# Fitting a helical minibinder to a hemerythrin-like protein

The site on this target is built mostly from helices, with nonpolar side chains lying among acidic and basic ones. A binder has to cover the greasy surface without cutting charged groups off from water or a partner.

The target is a hemerythrin-like domain-containing protein from Noviherbaspirillum: MLNTTWPSDEPLGVIALDRLHDDLFGMLDKLSSAQDHEFGNGYIALVQQMEHAFETEERWMEEMDFQSLKVHREQHARVLGALHNVNCRVMNGELGVGREVVRELLPQWFAFHISTMDATLARSMQTMTARAAGIPHPAAAEPLGPH

The starting design is a minibinder of 94 residues: MSELIRKLVERLRENLDNIPEVFEEVKRRGISEEEIIEFAKALRDEYKRTGDLRYWKALGELQYYASENASEEVREFLADVNMEFLDLYFERLD

Here is the predicted structure of the unmutated complex.
Amino acid sequence: MLNTTWPSDEPLGVIALDRLHDDLFGMLDKLSSAQDHEFGNGYIALVQQMEHAFETEERWMEEMDFQSLKVHREQHARVLGALHNVNCRVMNGELGVGREVVRELLPQWFAFHISTMDATLARSMQTMTARAAGIPHPAAAEPLGPH
Amino acid sequence: MSELIRKLVERLRENLDNIPEVFEEVKRRGISEEEIIEFAKALRDEYKRTGDLRYWKALGELQYYASENASEEVREFLADVNMEFLDLYFERLD
Repeated sequence: MLNTTWPSDEPLGVIALDRLHDDLFGMLDKLSSAQDHEFGNGYIALVQQMEHAFETEERWMEEMDFQSLKVHREQHARVLGALHNVNCRVMNGELGVGREVVRELLPQWFAFHISTMDATLARSMQTMTARAAGIPHPAAAEPLGPH
Repeated sequence: MSELIRKLVERLRENLDNIPEVFEEVKRRGISEEEIIEFAKALRDEYKRTGDLRYWKALGELQYYASENASEEVREFLADVNMEFLDLYFERLD
């Protein structure tokens, strides 16, 4: 499939990381079509899952002594702070703001974040996994989709 | 700002549906790290001026290009610009 909307929504090749991303996109998809009475709770659940995903990524980066941890963690913190501010507006009845964030902002931000920062993390994780198992690993093992 | 980047930004200003075409040309020609930085700054300025989220989409295409073609320092600069878009987006909501 040709994807002209987001430059990188393909798997990164690390199962645990790809599962975190799949869960988040699944929640975004559900929330983007949620009824008004479900939206507030769904938004909170999405933010909580993002916090979980980011904490998991940061824990991996800490265990790896990953060089870009500081910048990666800062980007996570900045987007979460913005999402918590939006949650306050959603709780005050501004569902339109929350819906725009879910439908427009977050899919764009995730696609970019995954294709840049998480892709680098995934490559480092693959290298470390292959080295620990004693298996030679290609330096650029990131298959692009068939398109 | 280089002549190439000025031209590409103008093509986006004329019609943001040109994003795929512009970034196909970026891939084909290759652009320098200095040009990547200039392009990111121009996209930020256009987003600030227009509020059009498609300039954020264009930044994402540039970040993807940089992930394959630029140093970590340049990629980190683009991540900072991405965060500026986030800030500007929320300023607009008020």

All structures and mutation effects here come from a model's predictions, and none is measured. Each candidate is made from the running best, initially the starting design, which the model cannot place reliably on the target.

## Candidate 1: aspartate 94 to glutamate

The binder's terminal residue changes from aspartate 94 to glutamate, with no trustworthy contacts to start from. The predicted outcome for binding is essentially no change. A slightly longer acid leaves the placement just as uncertain, and the starting design stays the running best.

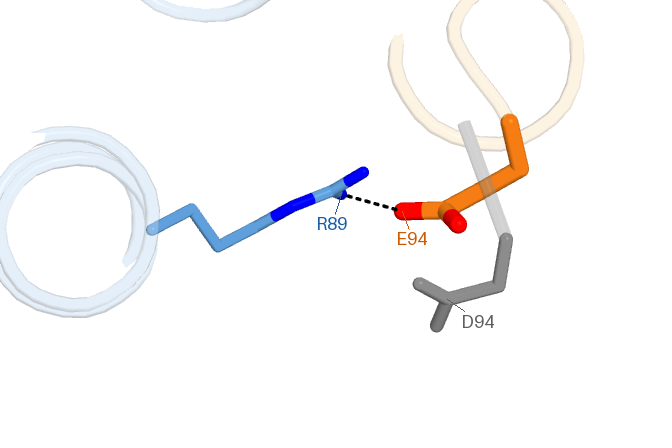
Aspartate 94 to glutamate beside target Arg89, with the old side chain gray, the new one orange and target residues blue. Only one of the repeated predictions is pictured each time, with dashes for its possible hydrogen bonds; the text counts only contacts that most of the models share.

## Candidate 2: glutamate 76 to phenylalanine

Binder Glu76 lies in helix 5 and has no dependable contacts. With glutamate 76 to phenylalanine introduced, predicted affinity rises sharply, and this becomes the running best. The binder now has a defined position, with Phe76 against target Ser68, Met117 and Thr120. The ring probably anchors it on an uncharged patch where burying a carboxylate would be costly.

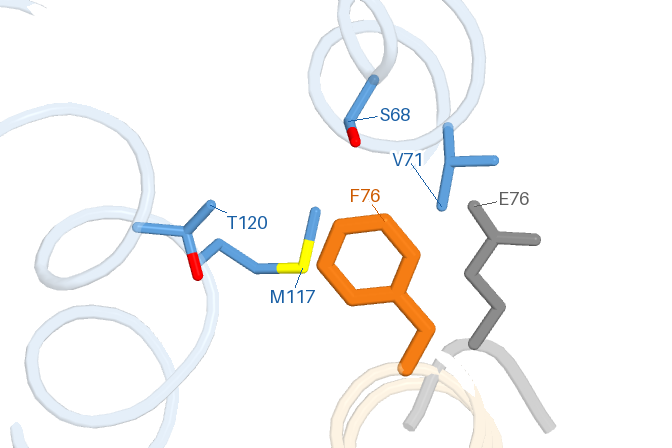
Glutamate 76 to phenylalanine, with target Ser68, Val71, Met117 and Thr120.

## Candidate 3: aspartate 80 to glutamate, aspartate 87 to asparagine

In binder helix 5, Asp80 grazes target Gln75, and Asp87 forms a salt bridge with target Arg78. One would expect this variant to bind about as tightly as the running best. Glu80 takes over the bridge, while Asn87 hardly reaches Arg78. Binder Phe76 also gains target Thr116, and binder Asp94 pairs with target Arg89. Moving the bridge may be an even trade, and neither mutation is kept.

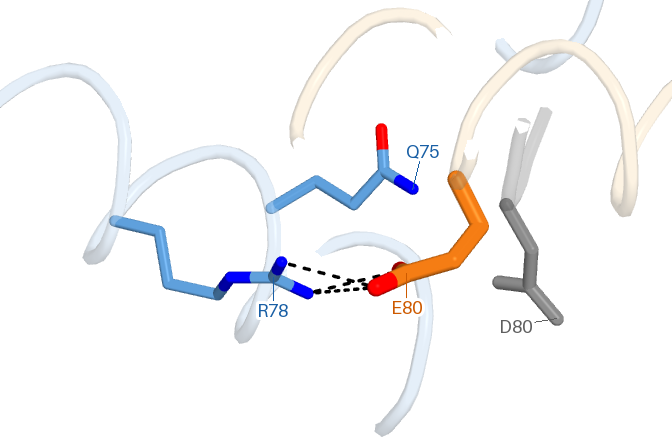
Aspartate 80 to glutamate, with target Gln75 and Arg78.

## Candidate 4: aspartate 87 to proline

The binder's partner for target Arg78 changes from aspartate 87 to proline. The predicted outcome is a decline in binding, so Asp87 stays. Pro87 has no consistent contact with the target. Besides removing the charge, proline cannot donate a backbone hydrogen bond, so it probably disturbs helix 5.

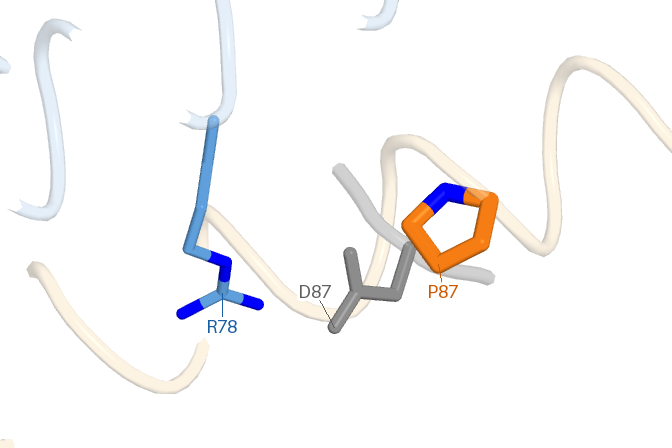
Aspartate 87 to proline, with target Arg78.

## Candidate 5: methionine 83 to glutamine, leucine 86 to phenylalanine

Midway along binder helix 5, Met83 rests against target Gln75, Arg78 and Trp109, and Leu86 against target Val79 and Leu105. With both mutations introduced, predicted affinity holds about steady, and neither is kept.

Gln83 still meets Arg78 and hydrogen bonds to Trp109. Phe86 retains the leucine's partners and adds target Ala82 and Trp109. Further contacts appear elsewhere, including a salt bridge from binder Asp80 to target Arg78. The patch seems to accept a larger hydrophobe, though any gain could be masked by losing the methionine.

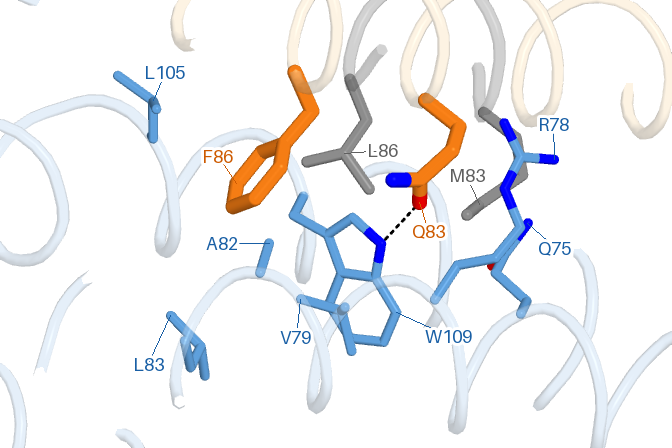
Leucine 86 to phenylalanine and methionine 83 to glutamine, with target Arg78, Val79, Ala82, Leu105 and Trp109.

## Candidate 6: leucine 86 to arginine, tyrosine 89 to tryptophan

Binder Leu86 covers target Val79 and Leu105. One turn on, Tyr89 lies against target Glu100 and Leu105 and hydrogen bonds to the glutamate. One would expect this variant to bind far more weakly than the running best, and it is dropped. The model can no longer place the binder reliably. A charge on the nonpolar patch is a plausible cause, but the bulkier tryptophan may contribute.

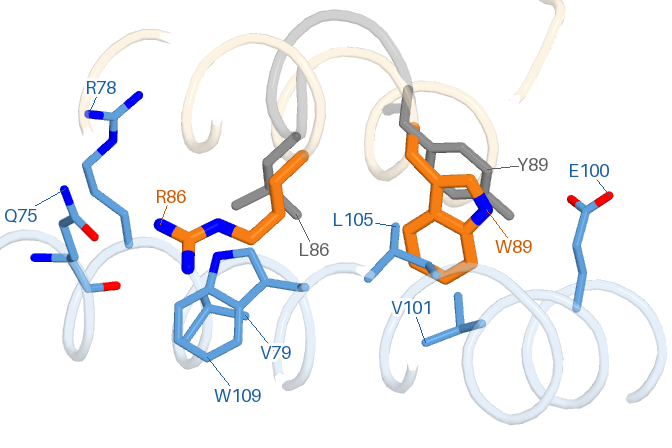
Tyrosine 89 to tryptophan and leucine 86 to arginine, laid onto the earlier design's pose, with target Val79, Glu100, Val101 and Leu105.

## Candidate 7: lysine 57 to arginine

In binder helix 4, a residue touching target Thr5 changes from lysine 57 to arginine. The computed outcome for binding is no real change, and Lys57 stays. Arg57 makes a salt bridge with target Glu104, which may add little because water competes for both charges.

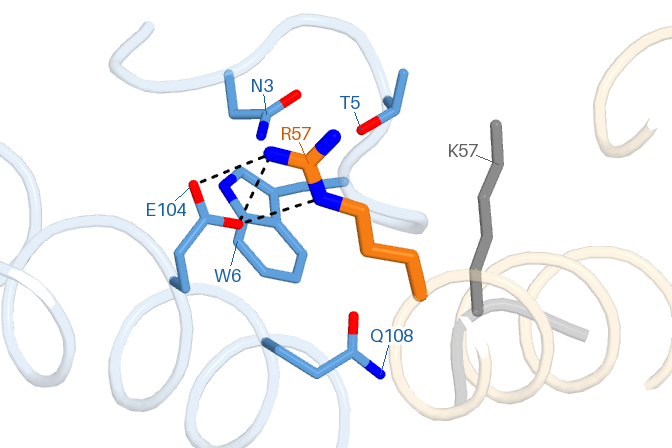
Lysine 57 to arginine, with target Thr5, Trp6, Glu104 and Gln108.

## Candidate 8: leucine 78 to isoleucine, methionine 83 to leucine

In binder helix 5, Leu78 brushes target Phe112, while Met83 spans target Gln75, Arg78 and Trp109. With both replaced, modelled affinity falls, and the pair is discarded. Ile78 sits more fully against Phe112, but Leu83 reaches only Gln75 and Arg78. The lost Trp109 contact could be responsible, as could isoleucine's lower preference for helices.

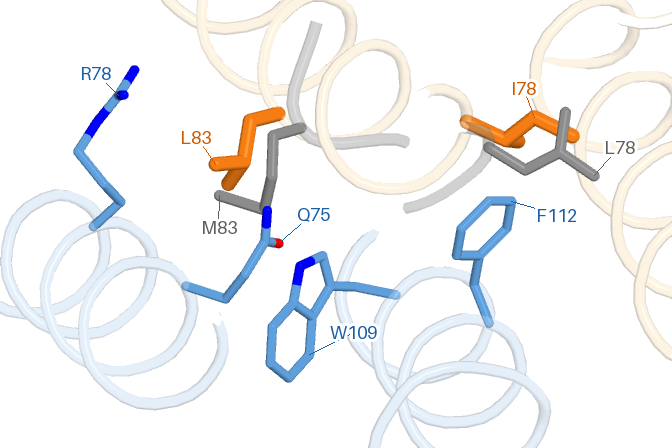
Methionine 83 to leucine and leucine 78 to isoleucine, with target Gln75, Arg78, Trp109 and Phe112.

## Candidate 9: aspartate 87 to serine

The binder acid paired with target Arg78 changes from aspartate 87 to serine. The predicted outcome is about the same binding, so the running best stands. Ser87 only skims Arg78, while binder Asp94 gains a salt bridge with target Arg89. The original bridge looks dispensable or replaceable, which supports backbone disruption as the explanation for proline's effect.

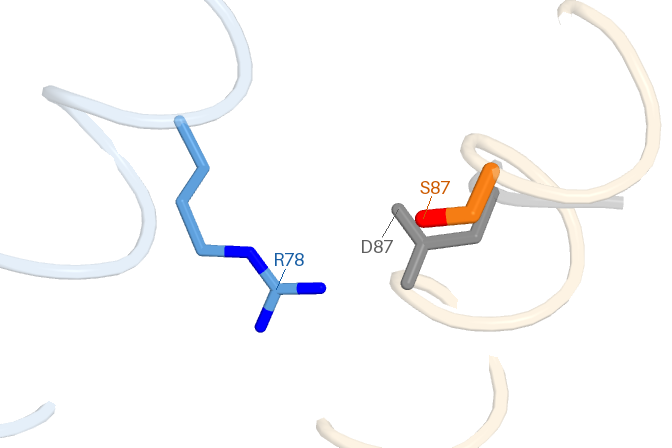
Aspartate 87 to serine, with target Arg78.

## Candidate 10: methionine 83 to glutamine, tyrosine 89 to phenylalanine

Binder Met83 contacts target Gln75, Arg78 and Trp109, and binder Tyr89 hydrogen bonds to target Glu100. With these mutations introduced, predicted affinity falls, and both are set aside.

The binder shifts. Phe89, lacking a hydroxyl, lies against target Glu104 and Leu105, and Gln83 retains only Arg78. Losing the Glu100 bond is a likely factor, although the glutamine was previously tolerated only alongside Phe86 and may carry its own cost.

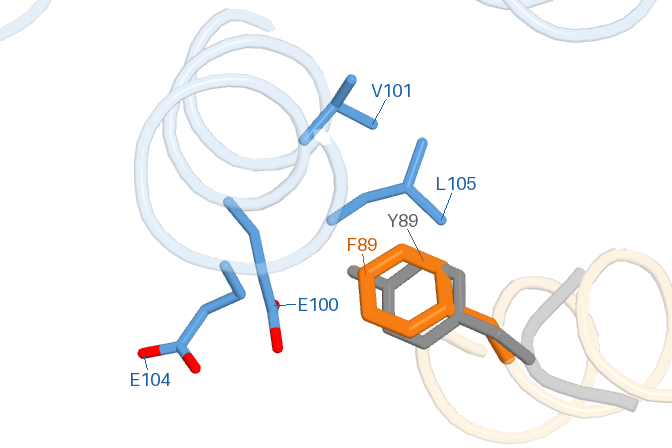
Tyrosine 89 to phenylalanine, with target Glu100, Val101, Glu104 and Leu105.

## Candidate 11: glycine 60 to phenylalanine, leucine 86 to arginine

Gly60 in binder helix 4 just reaches target Pro7 and Phe112, and binder Leu86 sits on target Val79 and Leu105. One would expect much weaker binding than with the running best, which is retained. No reliable placement emerges. Both Arg86 candidates share this result, which casts suspicion on the charge, but a ring in place of glycine could also crowd the interface.

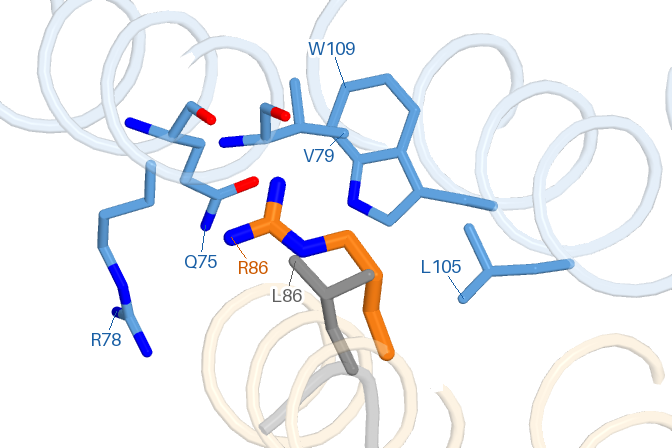
Leucine 86 to arginine, laid onto the earlier design's pose, with target Arg78, Val79, Leu105 and Trp109.

## Candidate 12: asparagine 82 to isoleucine, tyrosine 89 to phenylalanine

Two changes are made to binder helix 5, at Asn82, which touches target Phe112, and Tyr89, which hydrogen bonds to target Glu100. The predicted outcome is a steep decline in binding, and neither is kept. The complex is too uncertain to read contacts from. A second decline with Phe89 suggests that the hydroxyl matters, though Ile82 may share the responsibility.

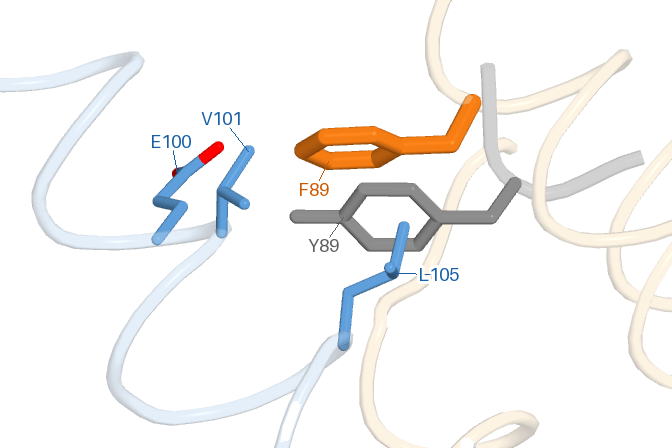
Tyrosine 89 to phenylalanine, with target Glu100, Val101 and Leu105.

## Candidate 13: leucine 93 to tryptophan

Leu93, in the binder's terminal loop, lightly touches target Arg89 and Val97. With leucine 93 to tryptophan introduced, computed affinity stays roughly level, and leucine remains. Trp93 lies against target Val97 and Val101, but extra packing from a possibly mobile tail may be worth little.

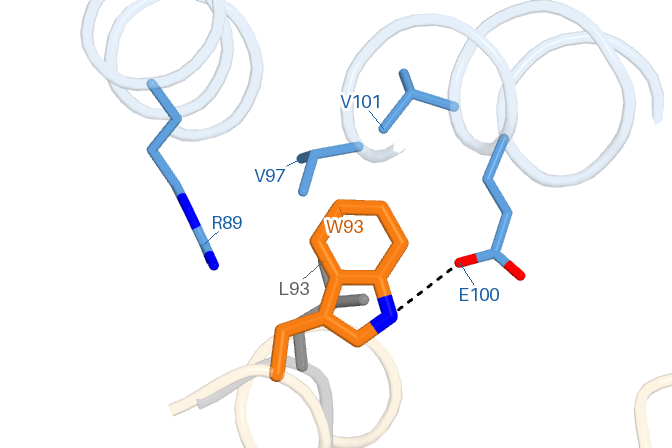
Leucine 93 to tryptophan, with target Arg89, Val97, Glu100 and Val101.

## Candidate 14: leucine 53 to glutamate, alanine 79 to aspartate

Leu53 in binder helix 4 grazes target Glu104. Ala79 in helix 5 touches target Met117 and makes a backbone hydrogen bond to target Gln75. One would expect this variant to bind far more weakly than the running best, and it is dropped. Its position on the target becomes uncertain. Glu53 may repel Glu104, and Asp79 may force a charge against nonpolar surface, but the two effects cannot be separated.

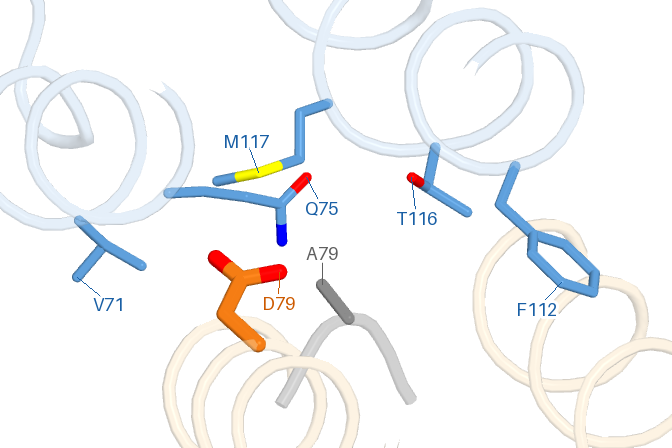
Alanine 79 to aspartate, with target Gln75, Phe112, Thr116 and Met117.

## Candidate 15: leucine 53 to methionine, tyrosine 64 to lysine

Two changes are made to binder helix 4, at Leu53, which brushes target Glu104, and Tyr64, which rests on target Pro7. The predicted outcome is a large improvement in binding, and both enter the running best.

Lys64 hydrogen bonds to the backbone and side chain of target Thr5 and lies along Thr5, Trp6 and Pro7. Met53 only skims target Glu100, Glu104 and Leu105. Binder Trp56 gains a hydrogen bond to the backbone of target Glu104 and contact with target Trp109. Binder Leu59 and Asn82 leave target Phe112, and binder Arg75 no longer sits near the like charge of target Arg123.

Lysine's flexible chain and amino group appear to suit the target's loop, but neither mutation is tested alone, and the wider rearrangement may matter too.

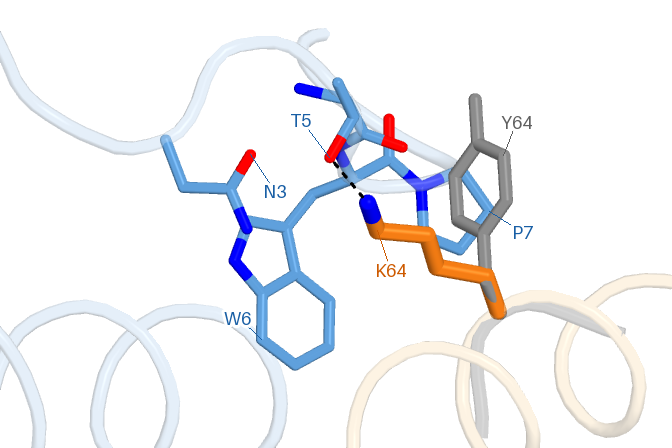
Tyrosine 64 to lysine, with the old binder laid onto the new pose beside target Asn3, Thr5, Trp6 and Pro7.

## Candidate 16: serine 67 to leucine, alanine 79 to histidine

Ser67 in binder helix 4 touches target Pro7, and binder Ala79 now meets target Phe112. With both enlarged, predicted affinity holds about steady, so neither mutation is kept.

Leu67 reaches target Trp6, Pro7, Phe112 and Ser115. His79 contacts target Gln75, Trp109, Phe112 and Met117 and hydrogen bonds to target His113, while binder Lys64 loses its packing against target Thr5. The added contacts do not explain the flat result. Room for histidine does suggest that any earlier penalty from Asp79 reflects charge more than size.

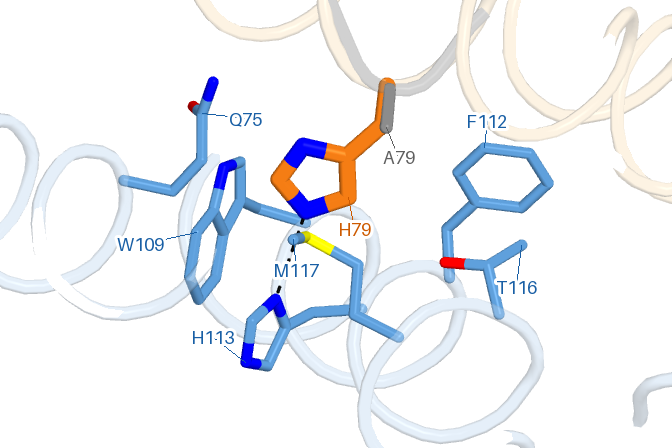
Alanine 79 to histidine, with target Gln75, Trp109, Phe112, His113 and Met117.

## Candidate 17: arginine 75 to glutamine, leucine 93 to tyrosine

Arg75 in binder helix 5 lightly touches target Phe112 and Thr116, and binder Leu93 now rests against target Arg89 and Val97. One would expect this variant to bind much more weakly than the running best, and it is discarded.

Local contacts explain little, since Gln75 grazes target Ser115 and Thr116 and Tyr93 keeps the leucine's partners. Elsewhere, despite some new packing, binder Trp56 loses its hydrogen bond and Lys57 its salt bridge to target Glu104, and binder Lys64 loses its bond to the backbone of target Thr5. The cost may therefore arise indirectly, along helix 4.

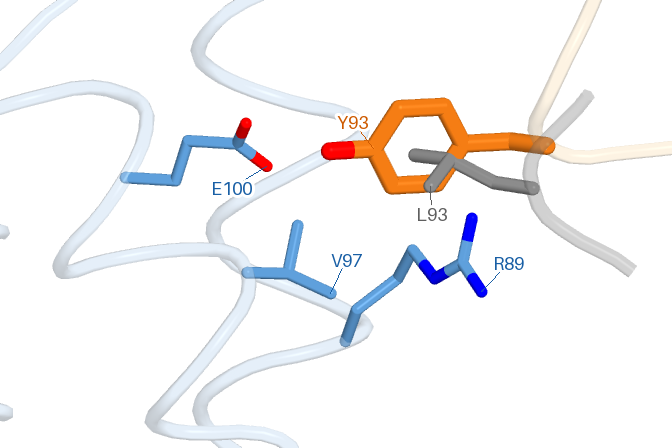
Leucine 93 to tyrosine, with target Arg89, Val97 and Glu100.

## Candidate 18: glutamine 63 to glutamate

In binder helix 4, a residue lying against target Phe112 changes from glutamine 63 to glutamate. The predicted outcome for binding is no appreciable change, and Gln63 stays. Glu63 keeps the contact, probably because its shape is so similar. Binder Arg75 settles against target Thr116 but again approaches the positive charge of target Arg123.

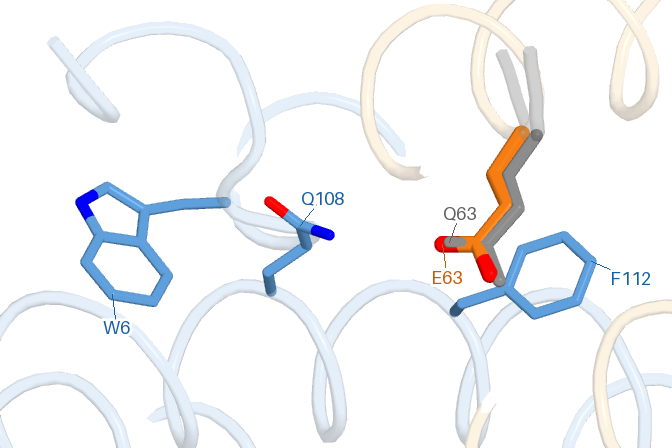
Glutamine 63 to glutamate, with target Trp6, Gln108 and Phe112.

## The resulting design and what the target wants

The best design overall is candidate 15, which carries leucine 53 to methionine, tyrosine 64 to lysine and glutamate 76 to phenylalanine. It has a confidently modelled interface and is predicted to bind far better than the start.

Its sequence is: MSELIRKLVERLRENLDNIPEVFEEVKRRGISEEEIIEFAKALRDEYKRTGDMRYWKALGELQKYASENASEEVRFFLADVNMEFLDLYFERLD

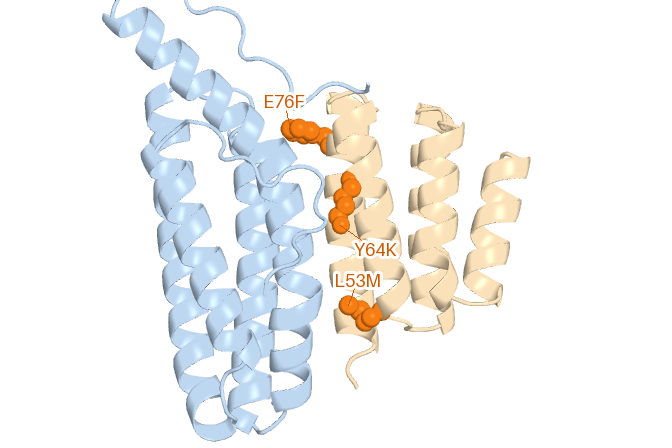
The whole final complex, with the target pale blue, the binder pale orange and side chains that differ from the start as orange spheres.

The predictions favor a nonpolar stripe along binder helix 5. The clearest evidence is for phenylalanine at 76, which finishes against target Thr116 and Met117. Paired mutations suggest a side chain at 83 that reaches target Trp109, leucine or phenylalanine at 86 over target Val79 and Leu105, and tyrosine at 89 to hydrogen bond with target Glu100.

On binder helix 4, they favor Met53 together with Lys64. In that combination, Lys64 bonds to target Thr5, Trp56 covers target Leu105, Gln108 and Trp109, and both Trp56 and Lys57 engage target Glu104. Binder Glu72, Asp87 and Asp94 pair with target Arg123, Arg78 and Arg89 respectively, although the charge at 87 appears optional.

The predictions disfavor proline at binder position 87. Less certainly, because each comes with a second mutation, they disfavor arginine at 86, replacing Tyr89, acids at 53 and 79 together, and Gln75 combined with Tyr93. Extra contacts from larger side chains do not reliably improve predicted binding.